Q: What chemical problem does this site on the CoA-binding domain-containing protein pose?

A: It mixes small nonpolar side chains with tyrosine, arginine, glutamate and exposed backbone. A binder has to cover the greasy surface while leaving the polar groups with partners or water. All structures and binding outcomes here are computed predictions, not measurements.

Q: The target sequence is: MMKNKKTLLLGATTKTDRYAFRAINALTQKGHTVIAIGQNAGEVAGVKIHTKAIPVKNIDTVTLYLNPTRQRDYYNYIIEAQPKRVIFNPGTENPELYQLLELNNIEAEVACTLVLLATNQY

The starting nanobody, numbered sequentially rather than by an antibody scheme, is: QVQLQESGGGLVQAGGSLRLSCAASGFTSSIDYAGWYRQAPGKEREFVALIFWNGMTSYADSVKGRFTISRDNAKNTVYLQMNSLKPEDTAVYYCARADLDGQPLELYWGQGTQVTVSS

Does the nanobody mutation Leu100His, in CDR3, do anything to binding at all?

A: Yes, it is predicted to weaken it greatly. Leu100 rests against the target's Tyr19, and its backbone hydrogen-bonds to the target's Arg22. The candidate has no reliable pose, so a poor fit for the polar ring is only an inference. The starting design remains the parent, meaning the best so far, on which each candidate is built.

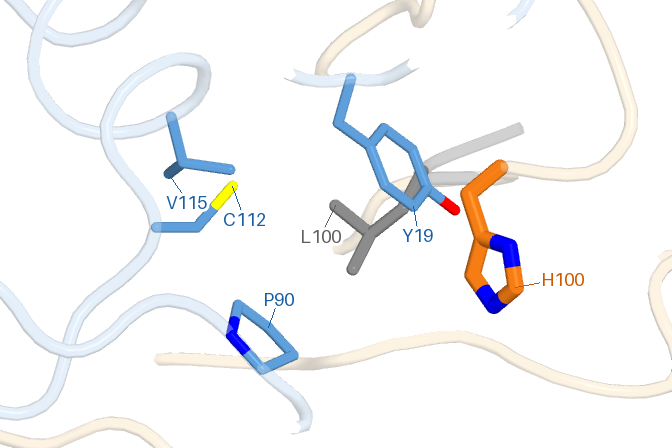
Leu100His laid onto the parent's pose, with the old side chain gray, the new one orange, and target residues Tyr19, Pro90, Cys112 and Val115 blue. These views use one predicted model apiece and draw its polar contacts as dashes; the text counts only contacts that most of the models share.

Q: In which direction does the neighbouring Asp101Leu push binding?

A: Downward, in the prediction. Asp101 hydrogen-bonds to the target's Tyr19, which a leucine side chain cannot do. That may explain the loss, though the candidate's placement is uncertain.

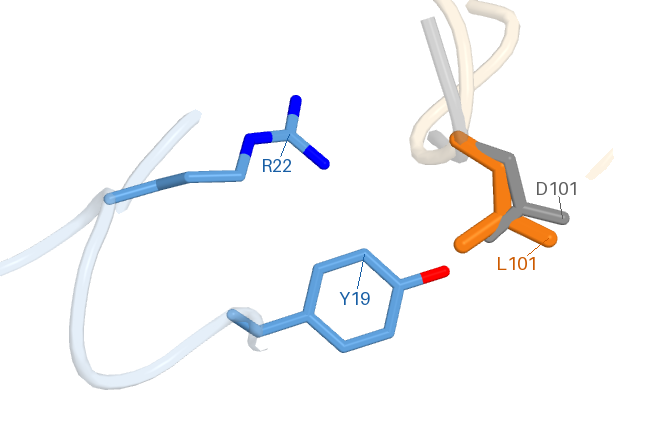
Asp101Leu laid onto the parent's pose, beside target residues Tyr19 and Arg22.

Q: Is binding preserved with Phe52Trp, in CDR2?

A: No, predicted binding falls sharply. Phe52 lies against the target's Pro90, Val110, Ala111 and Cys112, a largely nonpolar patch. Tryptophan may be too bulky there, but no dependable pose shows it.

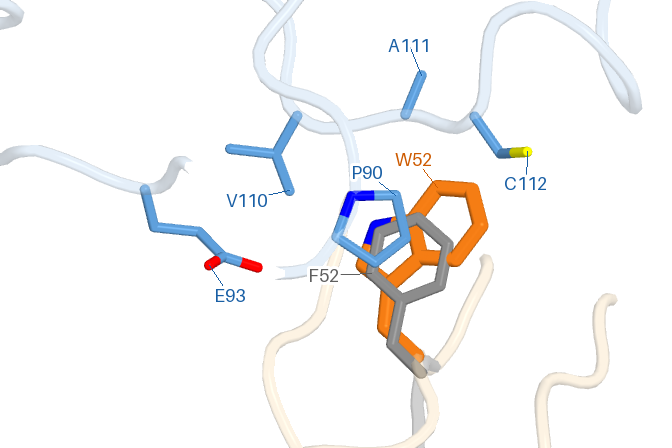
Phe52Trp laid onto the parent's pose, among target residues Pro90, Glu93, Val110, Ala111 and Cys112.

Q: Does Leu107Val, in CDR3, do anything to binding?

A: Yes, it strengthens predicted binding greatly, and this candidate becomes the parent. Leucine touches the target's helical Ala118 and Thr119, while valine keeps only Thr119. The binder's Asn54 also loses its hydrogen bond to the target's Glu93. A shorter side chain might settle more easily against the helix, but these lost contacts do not explain the gain.

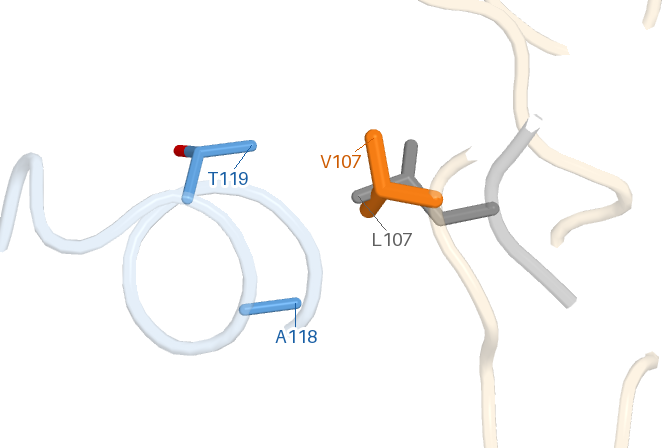
Leu107Val beside target residues Ala118 and Thr119.

Q: Which way does Ile31Asn, in CDR1, push binding?

A: Upward, by prediction, so it is carried forward. Isoleucine makes no lasting contact with the target, whereas asparagine hydrogen-bonds to its Tyr19. Trading an idle hydrocarbon for a polar partner plausibly helps.

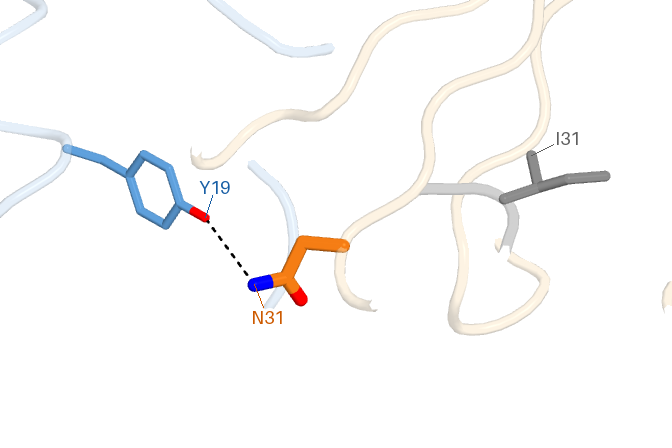
Ile31Asn near target residue Tyr19, with the earlier binder laid onto the new pose.

Q: Is binding preserved with Asp101Phe?

A: No, it is predicted to be reduced. The new ring leans on the target's Tyr19, but aspartate's hydrogen bond is gone. Since leucine also loses here, the polar interaction seems worth more than nonpolar contact.

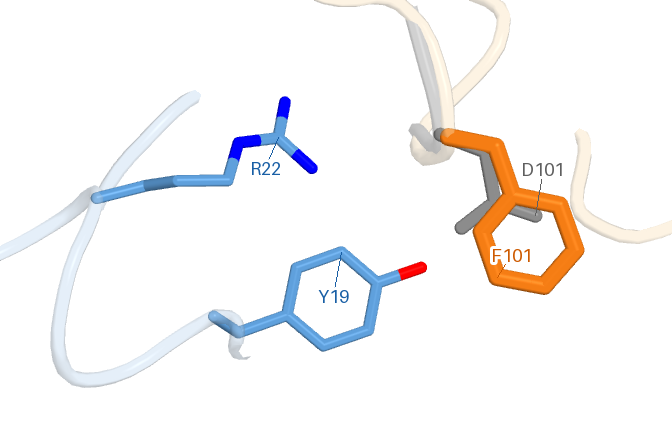
Asp101Phe with target residues Tyr19 and Arg22.

Q: Does Phe52Leu affect binding?

A: Yes, modelled binding is much weaker. In this parent, Phe52 covers the target's Pro90, Ala111 and Cys112, while leucine reaches only Pro90. Being hydrophobic is apparently not enough without the ring's breadth.

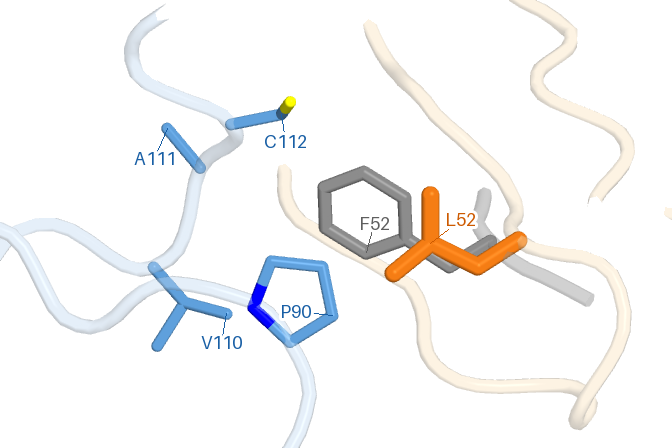
Phe52Leu with target residues Pro90, Val110, Ala111 and Cys112.

Q: In which direction does Met56Val, in CDR2, move binding?

A: Upward, as computed, and the mutation joins the parent. Both side chains sit against the target's Glu93, so the contacts offer no clear reason. Compact, branched valine may have less flexibility to lose on binding.

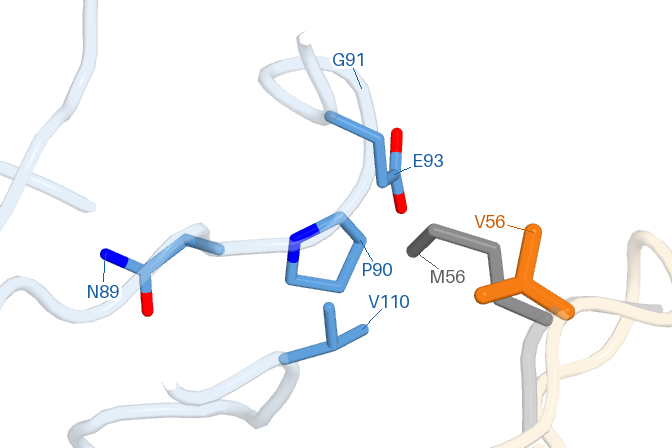
Met56Val among target residues Asn89, Pro90, Gly91, Glu93 and Val110.

Q: Is binding preserved with Ser58Trp, also in CDR2?

A: Yes, predicted binding is essentially preserved, and the parent stays. Serine touches the target's Val110 and hydrogen-bonds to its backbone. Tryptophan gives up that bond and lies across Glu109 and Val110, while the binder's Leu105 gains contact with the target's Val115. The gains and loss may cancel.

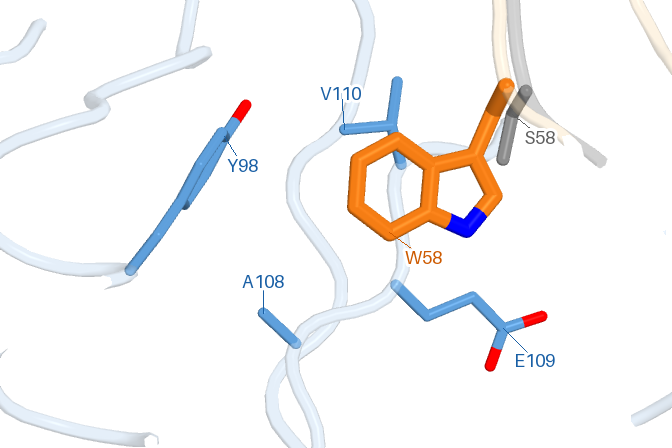
Ser58Trp with target residues Tyr98, Ala108, Glu109 and Val110.

Q: Does Val56Gln change binding at all?

A: Yes, it is expected to weaken it. Glutamine keeps the contact with the target's Glu93 and also reaches Val110, so more contact need not be better. Like methionine, it is long and flexible, which fits a preference for compactness here.

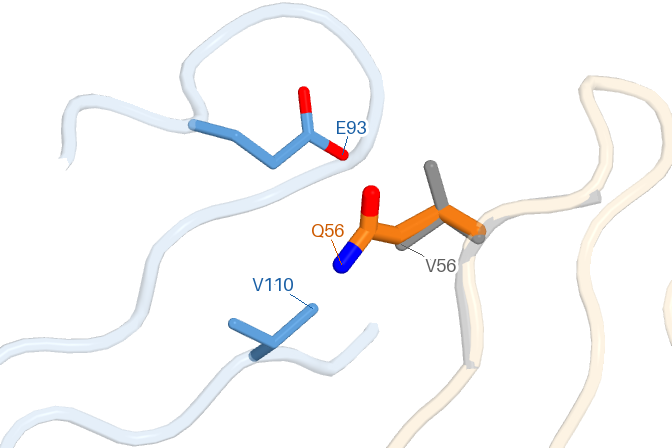
Val56Gln with target residues Glu93 and Val110.

Q: Where does Ser58Gly push binding?

A: Nowhere; the prediction stays put, and so does the parent. Glycine loses the hydrogen bond to the target's Val110 backbone and only grazes that residue. Taken with the tryptophan result, this suggests the bond is dispensable.

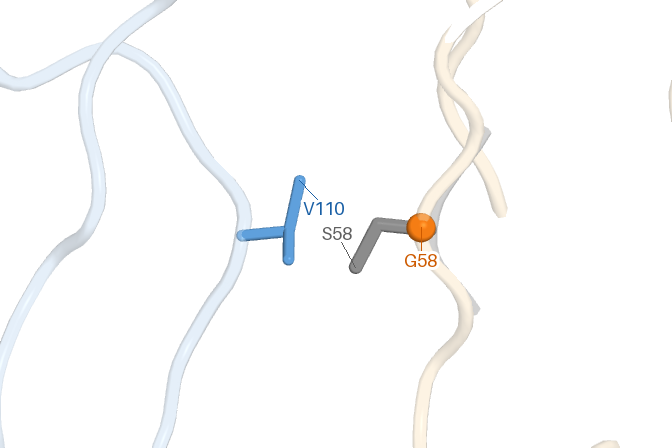
Ser58Gly beside target residue Val110.

Q: Does binding hold up with Leu100Val?

A: No, computed binding is reduced. Both residues hydrogen-bond through their backbone to the target's Arg22, and valine also touches Tyr19, which leucine no longer does in this parent. The contacts leave the loss unexplained, though both replacements are consistent with a need for leucine's shape.

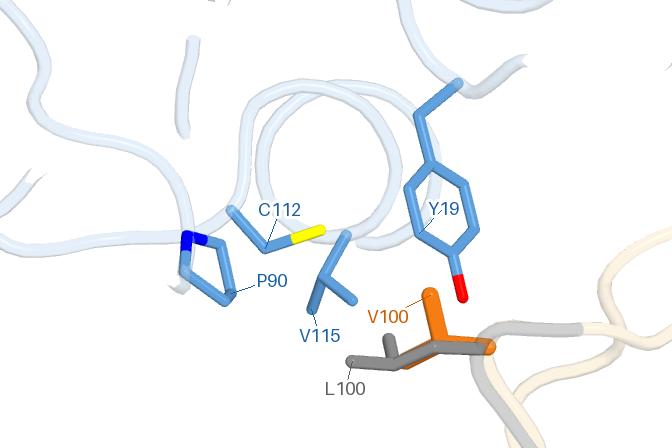
Leu100Val with target residues Tyr19, Pro90, Cys112 and Val115.

Q: Does Gln103Leu, in CDR3, do anything to binding?

A: Not really; it is predicted to be neutral and is not kept. Either side chain rests against the target's Arg22, so that contact apparently does not need glutamine's amide.

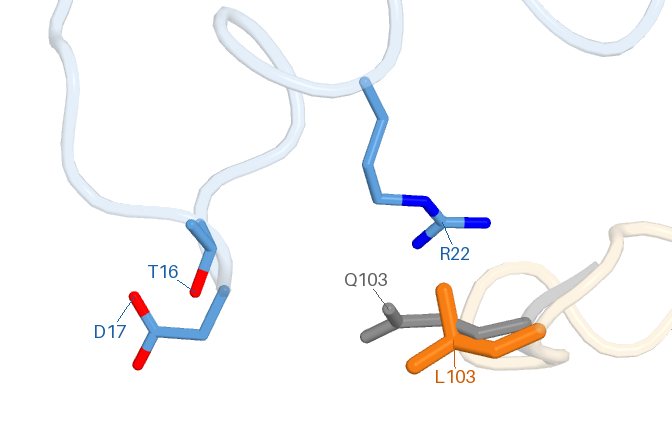
Gln103Leu with target residues Thr16, Asp17 and Arg22.

Q: In which direction does Trp53Leu, in CDR2, push binding?

A: Neither way, as modelled, so the parent stands. Tryptophan touches the target's Pro90, while leucine finds no steady partner. Elsewhere, the binder's Leu100 meets the target's Cys112, and Asn31 regains its hydrogen bond to Tyr19, which is not steady in the current parent. These may compensate.

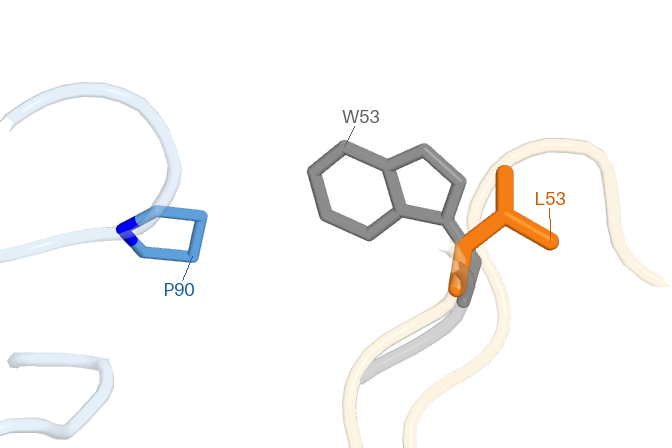
Trp53Leu beside target residue Pro90.

Q: Is binding preserved with Trp53Thr?

A: Yes, it is essentially preserved in the prediction, and the parent is unchanged. Again the contact with the target's Pro90 disappears and the binder's Asn31 bonds to Tyr19. A large aromatic seems optional here.

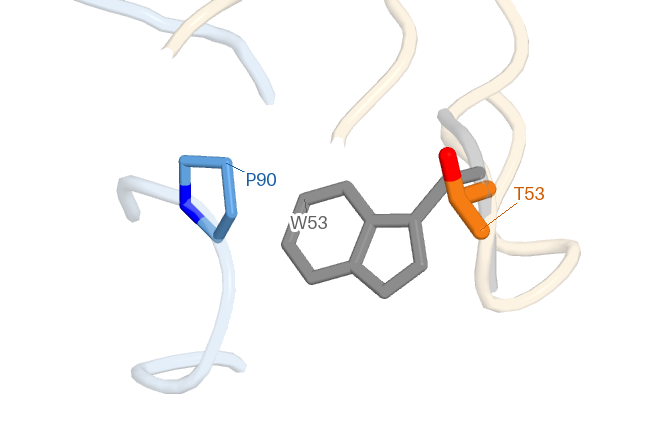
Trp53Thr beside target residue Pro90.

Q: Does Phe52Val have any effect on binding?

A: Yes, it weakens predicted binding. Valine keeps the target's Pro90 but misses Ala111 and Cys112, and the binder's Trp53 also loses touch with Pro90. Like leucine, valine seems too small to span the patch.

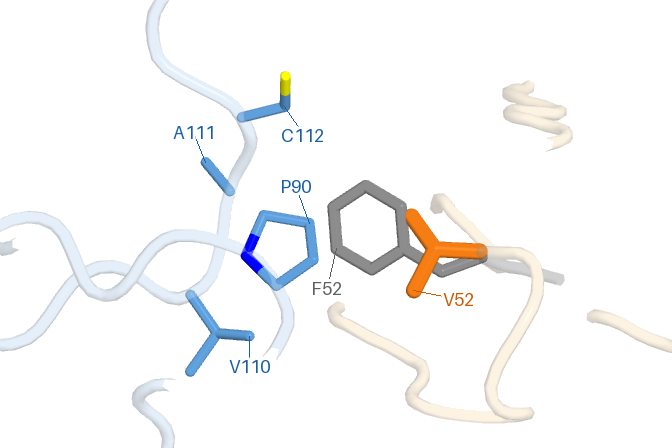
Phe52Val with target residues Pro90, Val110, Ala111 and Cys112.

Q: Which candidate ranks best overall?

A: Leu107Val/Ile31Asn/Met56Val, which has a confidently modelled interface and is predicted to bind far better than the start.

Its sequence is: QVQLQESGGGLVQAGGSLRLSCAASGFTSSNDYAGWYRQAPGKEREFVALIFWNGVTSYADSVKGRFTISRDNAKNTVYLQMNSLKPEDTAVYYCARADLDGQPLEVYWGQGTQVTVSS

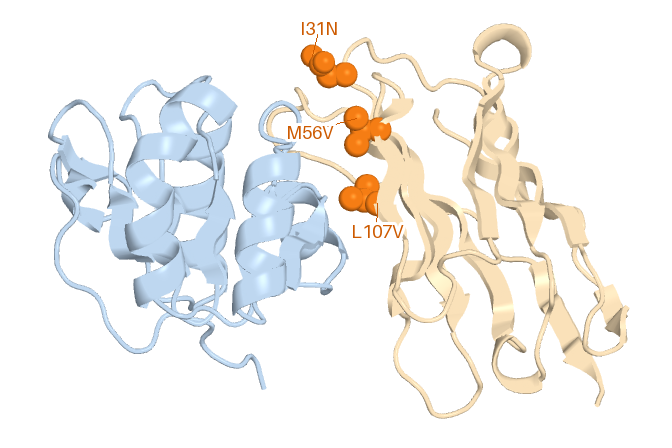
The whole Leu107Val/Ile31Asn/Met56Val complex, with the target pale blue, the binder pale orange and the mutated side chains as orange spheres.

Q: What does this target want from a binder?

A: The predictions favor phenylalanine at binder position 52, spanning the target's Pro90, Ala111 and Cys112. In CDR3 they favor Leu100 and Asp101, with aspartate hydrogen-bonding to the target's Tyr19 and the backbone at 100 and 102 bonding to its Arg22. They prefer compact valine at 107, against the target's Thr119, and at 56, against its Glu93. Polar asparagine is favored at 31, although its hydrogen bond comes and goes.

The binder's Tyr33, Leu50 and Leu105 cover the target's Val115, Ala111 and Leu114 respectively, and framework residues Tyr37, Arg45, Phe47 and Trp109 gather around its Thr119 and Gln121, but no mutation tests their importance. Binder positions 53, 58 and 103 tolerate the replacements tried.

The predictions disfavor a larger ring or a smaller aliphatic side chain at 52, histidine or valine at 100, hydrophobic replacements at 101, and long, flexible side chains at 56. At this site, they appear to reward fit more than added contact.